Biochemist: The target is a DUF4262 domain-containing protein from Bacillales.

Target sequence: MWYDPNLFDEDLEEDADEWEENMLQEYGWYMHSILAEEIDGIHANYHTHGLRDNFNHQDLQIALNMDPEVAHSVFCTIIEEIKSGKKFEQGIEYTNIIEGYPIIMKSFVEMDREVLRVLLPDERGILPTRPECDECYKTQLDSIEEI

Starting minibinder: MSVLFQVRKILRSSRLRKESAERIYSILKRYLEAIDMRISPADTPESFKEKVEGALEALDEIMEIVKDVDSEAFAKLSEIYNAIESLQ

The predicted pose of the binder on its target:
């Protein structure tokens, strides 16, 4: 059993606020991974914080049930290009972010924030903007309820 | 609604005594935060596996506690467990 009886809500809440501030100060950004219950099941939502203030770029989002380490790798790749001066734009396809296939960006407004959602292709490399894309990948186009 | 919040709500709404539900959640919350987690730019694939494994172990312990007490709570927790496991 991997329990720590000294963990309390109040202490964890303060540590999280300090941790987030340290990440923004040291790296300029961090990633937040949320699993959320929706009407049709549990959905992953991955998003960045800090890009607007520290890199003059929209924060990024991935709204797809996928391994959080893969979402993190995608964000790291995109953000290294942002740091080098690239600006990613709504409606544009980009190669060399993921192996072998393009991604496409789409802007969404969530909780009065504009985010740039990274739309990933299905296993055949078909982007969700195409009618033949697998249905489970087309859910990336749905609006996500706020938490 | 975040899944971390849902685990607390499932426990609070179960046939467990309210005091027991809050105690269980408070003890296990740190491990469950892998479900709703803040990720450093410097994190590695190994760190994700450890956090997810800890969350699944914590959920399994919670599920064992509620298994014979509240079958509906057990079923809801099982759905969360399977969802986290399937992301791997």
């Amino acid at each position: 059993m991997w329990y720590d009886p000294n963990l309390f809500d109040e202490d964890l809440e303060e540590d999280a606020d300090e941790w987030e501030e340290n990440m923004l100060q040291e790296y300029g950004w961090y990633m937040h991974s949320i699993l959320a219950e929706e009407i049709d099941g549990i959905h992953a939502n991955y998003h960045t914080h800090g890009l607007r203030d520290n890199f003059n770029h929209q924060d990024l989002q991935i709204a797809l049930n996928m391994d959080p380490e893969v979402a993190h790798s995608v964000f790291c790749t995109i953000i290294e290009e942002i740091k080098s001066g690239k600006k990613f734009e709504q409606g544009i396809e980009y190669t060399n972010i993921i192996e072998g296939y393009p991604i496409i960006m789409k802007s969404f407004v969530e909780m009065d924030r504009e985010v740039l959602r990274v739309l990933l292709p299905d296993e055949r490399g078909i982007l969700p903007t195409r009618p033949e894309c697998d249905e489970c990948y087309k859910t990336q186009l749905d609006s996500i309820e706020e938490i | 609604m975040s899944v971390l919040f849902q685990v607390r709500k499932i426990l609070r709404s179960s046939r467990l005594r309210k005091e027991s539900a809050e105690r269980i959640y408070s003890i296990l919350k740190r491990y469950l935060e892998a479900i709703d987690m803040r990720i450093s730019p410097a994190d590695t694939p190994e760190s994700f596996k450890e956090k997810v494994e800890g969350a699944l172990e914590a959920l399994d312990e919670i599920m064992e506690i509620v298994k014979d007490v509240d079958s509906e709570a057990f079923a809801k927790l099982s759905e969360i467990y399977n969802a986290i496991e399937s992301l791997q």

Structural biologist: All structures and binding effects discussed here are computed predictions, not laboratory measurements.

Biochemist: The first mutant changes binder aspartate 36 to serine, in helix 2. What happens?

Structural biologist: Asp36 hydrogen-bonds to target His32 and rests against Ile34. The replacement is predicted to destabilize the complex. No reliable pose emerges, so I can only infer that serine is too short to do the same job.

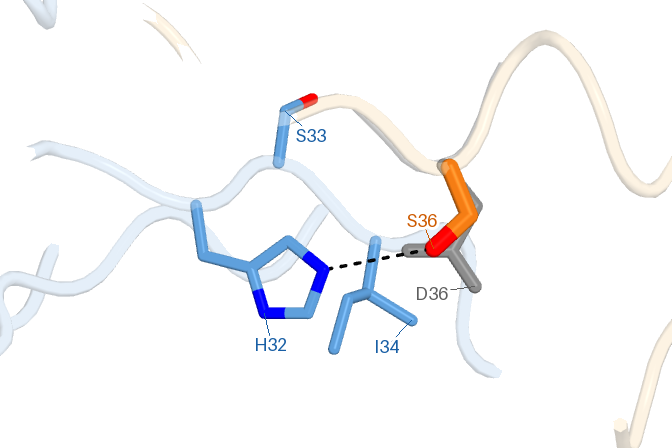
Aspartate 36 to serine, with the old side chain gray, the new one orange, and target His32, Ser33 and Ile34 blue. These views use one predicted model apiece and draw its polar contacts as dashes; the description keeps to bonds found in a majority of the models.

Biochemist: What about methionine 1 to glycine with alanine 42 to glycine, both in binder loops?

Structural biologist: Met1 has a backbone hydrogen bond with target Glu37, and Ala42 lies against target Tyr27. The pair gives a predicted gain and becomes the parent sequence. The pose shifts: Gly1 bonds through its backbone to target Leu35 and Glu146, Gly42 only grazes Tyr27, and binder Gln6 reaches target Leu35 and Ile147. Glycine's flexibility may allow this resettling, though neither replacement can be credited alone.

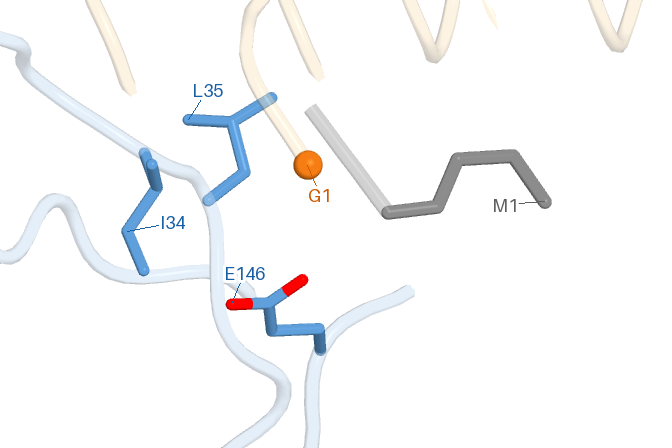
Methionine 1 to glycine near target Leu35 and Glu146, with the old binder overlaid on the new pose.

Biochemist: And serine 40 to methionine, in the loop after helix 2?

Structural biologist: The backbone of Ser40 hydrogen-bonds to target His72. The predicted loss is large, with no trustworthy pose. A long side chain may crowd the loop away from the target.

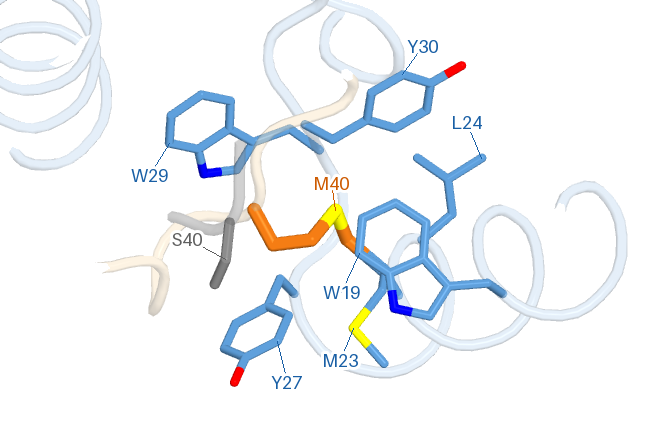
Serine 40 to methionine, with target Trp19, Met23, Tyr27 and Tyr30.

Biochemist: In helix 2, how do lysine 29 to tyrosine and glutamate 33 to arginine fare?

Structural biologist: Lys29 forms salt bridges with target Asp11 and Asp15, while Glu33 leans on target Trp19. Together the replacements are predicted to destabilize the complex. Arg33 still meets Trp19, but Tyr29 merely brushes target Leu12 and Asp15. Lost charge pairing is a plausible cause, although arginine could contribute.

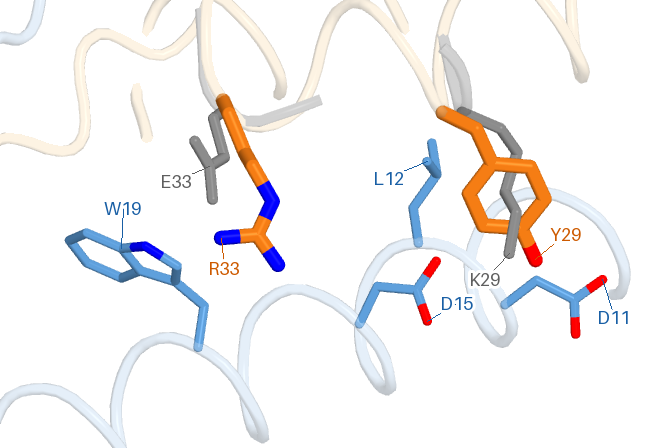
Lysine 29 to tyrosine and glutamate 33 to arginine, with target Asp11, Asp15 and Trp19.

Biochemist: Suppose we pair lysine 9 to tyrosine with lysine 29 to isoleucine.

Structural biologist: Lys9, in helix 1, hardly reaches target Ile147, and Lys29 has those salt bridges. This mutant shows a large predicted loss. The binder sits differently, with Tyr9 against a hydrophobic target patch including Met66, Val70 and Pro121, and Ile29 lacking a stable partner. Removing the charged anchor while adding an aromatic ring elsewhere may favor a poorer arrangement.

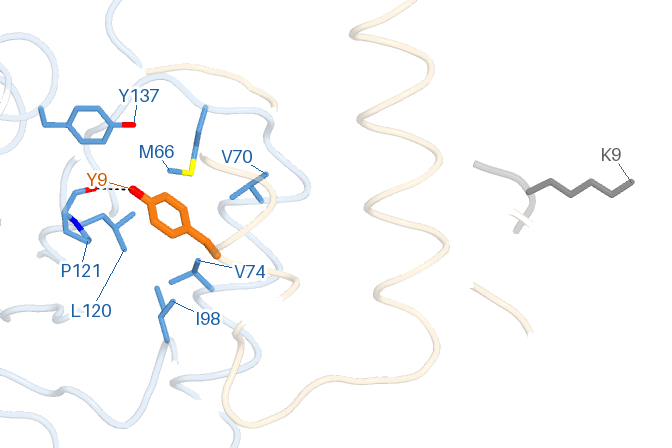
Lysine 9 to tyrosine near target Met66, Val70 and Pro121, with the old binder overlaid on the new pose.

Biochemist: What does isoleucine 39 to phenylalanine do in the loop?

Structural biologist: Ile39 pairs its backbone with target Met31, a strand residue, and contacts both Met31 and His72. Phenylalanine is predicted to stabilize the complex and joins the parent sequence. It keeps the Met31 interactions and meets target Pro68 instead of His72. The larger ring probably covers this nonpolar surface better.

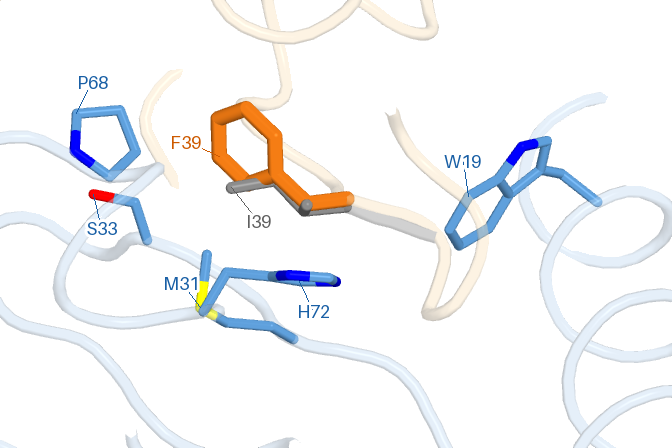
Isoleucine 39 to phenylalanine, with target Met31, Pro68 and His72.

Biochemist: In that same loop, what of methionine 37 to arginine plus phenylalanine 39 to tyrosine?

Structural biologist: Met37 lies along target Ser33, their backbones hydrogen-bonded, and Phe39 covers target Met31 and Pro68. The pair is predicted to destabilize the complex severely, leaving no dependable pose. Burying a charge or a hydroxyl here may be costly, but I cannot separate the two.

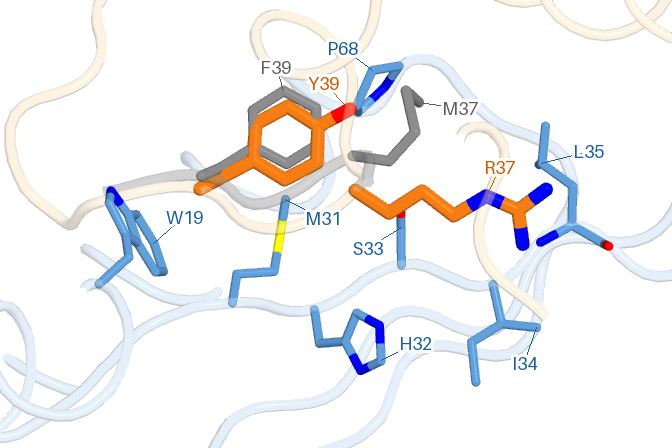
Methionine 37 to arginine and phenylalanine 39 to tyrosine, with target Met31, Ser33 and Pro68.

Biochemist: How about arginine 8 to tyrosine, in helix 1?

Structural biologist: Arg8 makes salt bridges with target Asp9 and Glu13. The result is a predicted loss. Tyr8 rests on Asp9 and hydrogen-bonds to it and to the backbone of target Pro5. A bulky, rigid ring may suit this polar spot poorly.

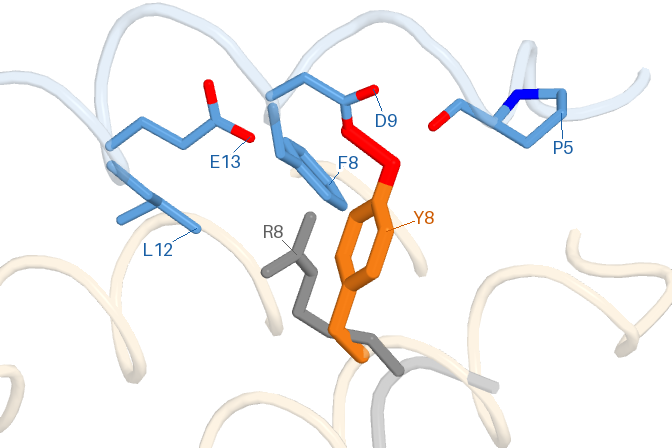
Arginine 8 to tyrosine, with target Pro5, Asp9 and Glu13.

Biochemist: Next comes phenylalanine 39 to tryptophan with phenylalanine 48 to isoleucine.

Structural biologist: Phe39 sits on target Met31 and Pro68, and Phe48, in helix 3, on target Pro68, Glu69 and His72. There is a predicted gain, so both replacements enter the parent sequence. Trp39 keeps the old contacts, touches target His32 and hydrogen-bonds to Ser33, while Ile48 retains the same partners. Either the indole's added interactions or a better fit of the smaller isoleucine could be responsible.

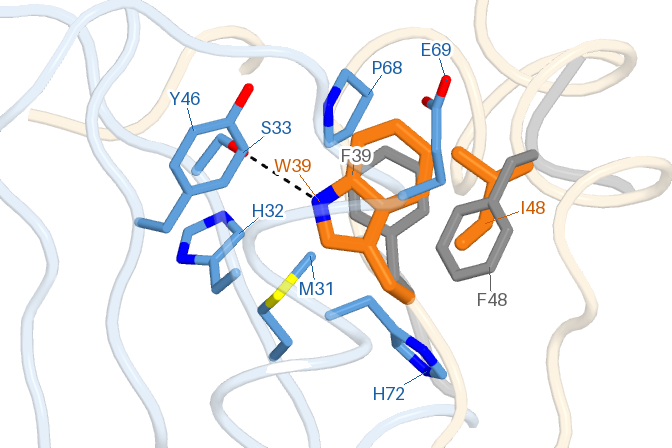
Phenylalanine 39 to tryptophan and phenylalanine 48 to isoleucine, with target Met31, Ser33, Pro68 and His72.

Biochemist: And arginine 38 to glycine with glutamate 79 to arginine?

Structural biologist: Arg38, in the loop, lies against target Trp19 and His32 and forms a salt bridge with Glu20. Glu79, in helix 4, touches target Ile42. A large loss is predicted. Gly38 scarcely contacts Trp19 or His32, and Arg79 only skims target Glu37. I suspect the missing arginine side chain and a looser loop, though position 79 may share the blame.

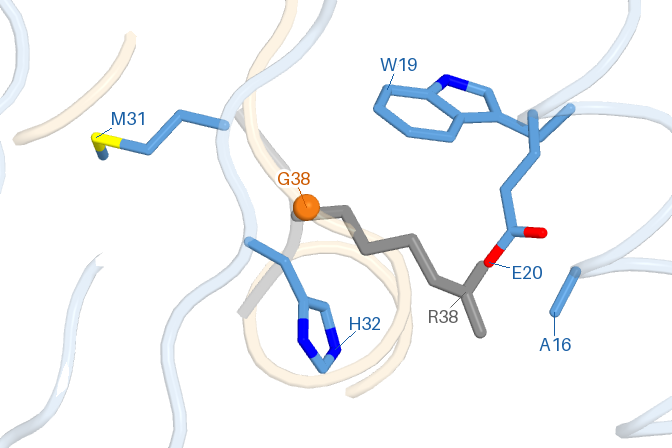
Arginine 38 to glycine, with target Trp19, Glu20 and His32.

Biochemist: What follows from proline 41 to tyrosine?

Structural biologist: This loop proline nestles against target Tyr27, Trp29 and Tyr30. Tyrosine is predicted to destabilize the complex greatly, and the binder cannot be placed with confidence. Proline's compact ring likely fits the aromatic cluster while holding the loop in shape.

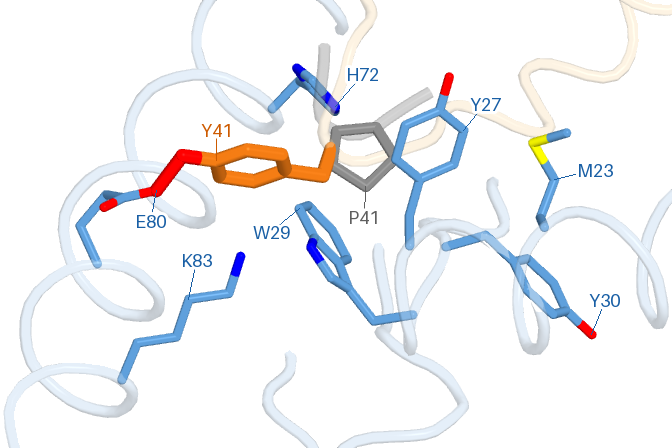
Proline 41 to tyrosine, with target Tyr27, Trp29 and Tyr30.

Biochemist: Consider valine 3 to leucine together with isoleucine 24 to tyrosine.

Structural biologist: Val3, in helix 1, contacts target Leu35, and Ile24, in helix 2, contacts target Phe8. This brings a large predicted loss. Leu3 makes only glancing contact with target Ser33 and Leu35, and Tyr24 finds no lasting partner. One or both larger side chains may disturb how the helices sit on the target.

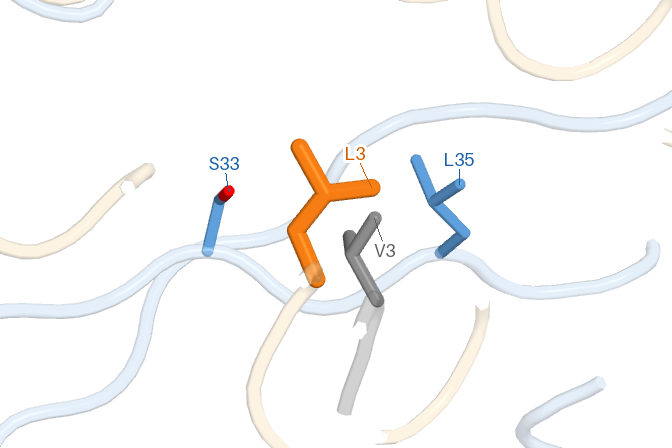
Valine 3 to leucine, with target Ser33 and Leu35.

Biochemist: What about methionine 37 to isoleucine and serine 86 to arginine?

Structural biologist: Met37 pairs with target Ser33, while Ser86, in helix 4, just reaches target Asn65. The mutant is predicted to destabilize the complex. Yet Ile37 preserves the pairing, and Arg86 hydrogen-bonds to the backbone of target Ile42. These local contacts don't explain the result, although contacts with target Tyr3 and Trp19 are lost elsewhere.

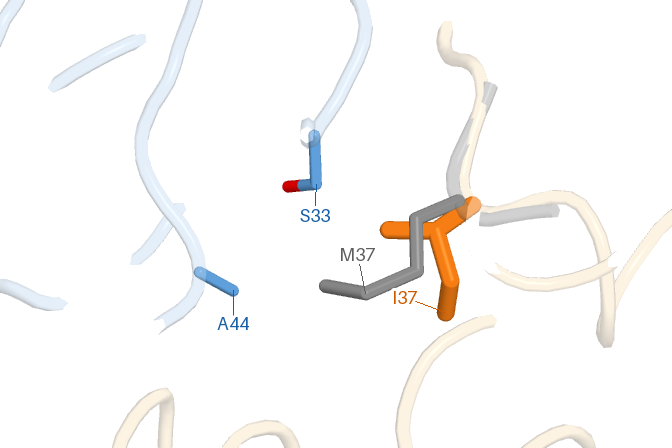
Methionine 37 to isoleucine, with target Ser33 and Ala44.

Biochemist: And if methionine 37 to isoleucine comes with tryptophan 39 to isoleucine?

Structural biologist: Met37 and Trp39 together hold the target strand from Met31 to Ser33, with Trp39 also on Pro68. The outcome is a predicted loss. Ile37 still touches Ser33 but lacks the backbone bond, and Ile39 keeps Met31 while trading its other partners for target His72. Two beta-branched residues may fit this strand less well, consistent with the earlier preference for phenylalanine over isoleucine at 39.

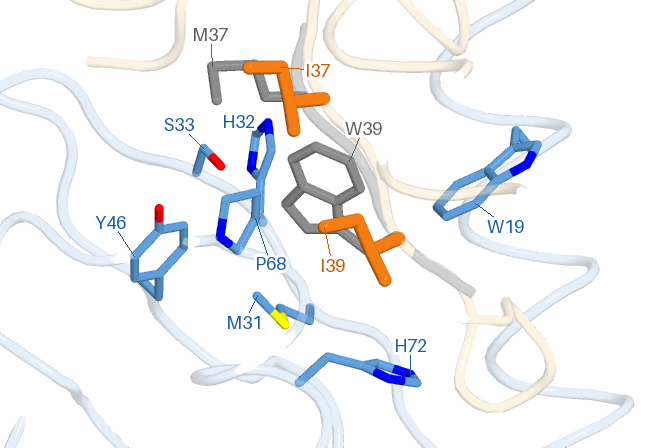
Methionine 37 to isoleucine and tryptophan 39 to isoleucine, with target Met31, Ser33, Pro68 and His72.

Biochemist: How does arginine 15 to glutamate with glutamate 79 to leucine compare?

Structural biologist: Arg15, in a loop, rests on target Trp2, and Glu79 on target Ile42. Predicted stability is essentially unchanged, so the parent sequence stays. Glu15 has no persistent contact and Leu79 only grazes Ile42, suggesting that the original contacts contribute little.

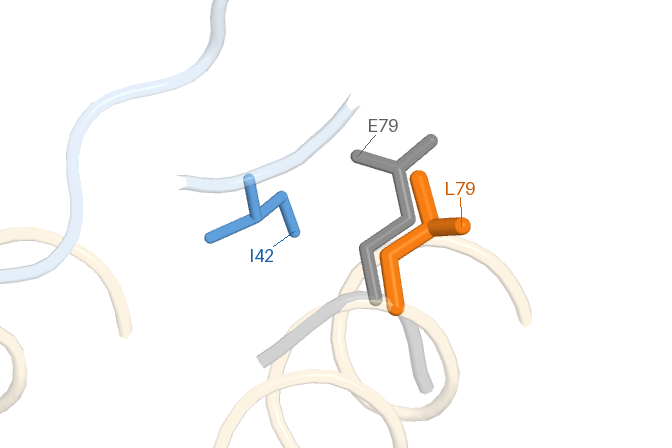
Glutamate 79 to leucine, with target Ile42.

Biochemist: Back in helix 1, what about arginine 8 to aspartate?

Structural biologist: Arg8 now contacts target Phe8 as well as bridging to Asp9 and Glu13. The replacement is predicted to be roughly neutral and is not kept. Asp8 only brushes target Tyr3 and Phe8. The salt bridges thus seem dispensable, and tyrosine's earlier cost may reflect its shape, though the parent sequence differs.

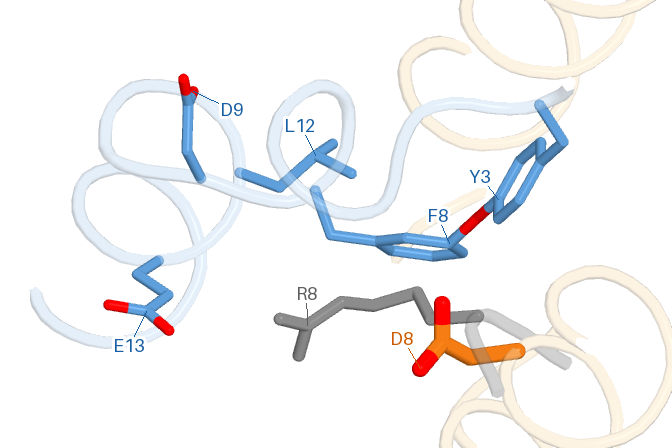
Arginine 8 to aspartate, with target Tyr3, Phe8, Asp9 and Glu13.

Biochemist: What happens with lysine 18 to glutamate and tryptophan 39 to phenylalanine?

Structural biologist: Lys18, in helix 2, touches target Met1 and shares a backbone hydrogen bond with it. Trp39 spans target Met31, His32, Ser33 and Pro68. The pair is predicted to stabilize the complex and is carried forward. Glu18 lies against target Tyr3, and Phe39 keeps Met31 and Pro68. Elsewhere, binder Arg12 gains a hydrogen bond to target Asn6, and binder Lys29 a salt bridge to target Asp11. Tryptophan's extra bond appears unnecessary, but either replacement could supply the benefit.

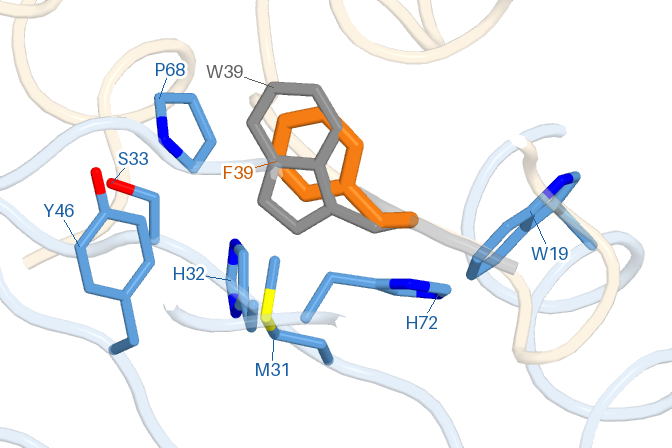
Tryptophan 39 to phenylalanine, with target Met31, Ser33 and Pro68.

Biochemist: Which sequence comes out best overall?

Structural biologist: That last mutant: GSVLFQVRKILRSSRLREESAERIYSILKRYLEAIDMRFSPGDTPESIKEKVEGALEALDEIMEIVKDVDSEAFAKLSEIYNAIESLQ

It shows a large predicted gain over the start, with a confidently modelled interface. Its new residues are Gly1, Glu18, Phe39, Gly42 and Ile48.

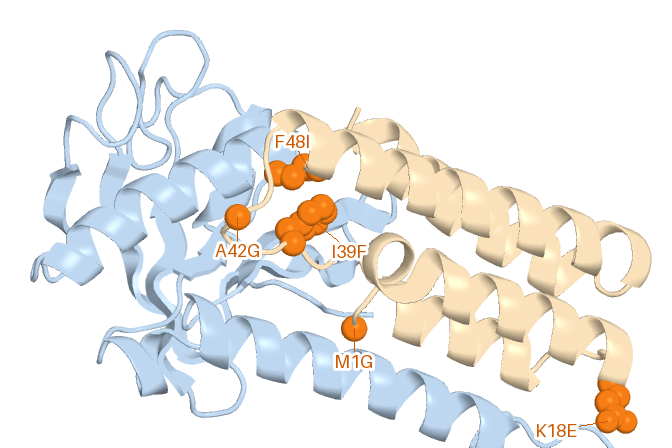
The final complex, with the target pale blue, the binder pale orange and side chains that differ from the start as orange spheres.

Biochemist: So what does this target want from a binder?

Structural biologist: The predictions favor a loop whose backbone, at binder positions 37 and 39, pairs with target Ser33 and Met31. Position 39 suits an aromatic ring over target Met31 and Pro68, with the cleanest evidence for phenylalanine. Single replacements also support keeping Asp36 beside target His32, a small serine at 40, and Pro41 against the target's aromatic cluster.

Paired replacements argue, less firmly, for Met37, for Arg38 against target Trp19 and His32, and for a positive Lys29 facing target Asp11 and Asp15. They also favor modest aliphatic residues at 3 and 24, glycines at 1 and 42 taken together, and a hydrophobic residue at 48 near target Pro68 and His72.

The things to avoid are bulky replacements at 40 or 41, tyrosine at 8, arginine at 37 combined with tyrosine at 39, and probably stripping the side chain from 38. Positions 15 and 79, and the charge at 8, appear more forgiving, so the predictions favor preserving the loop's fit ahead of those contacts.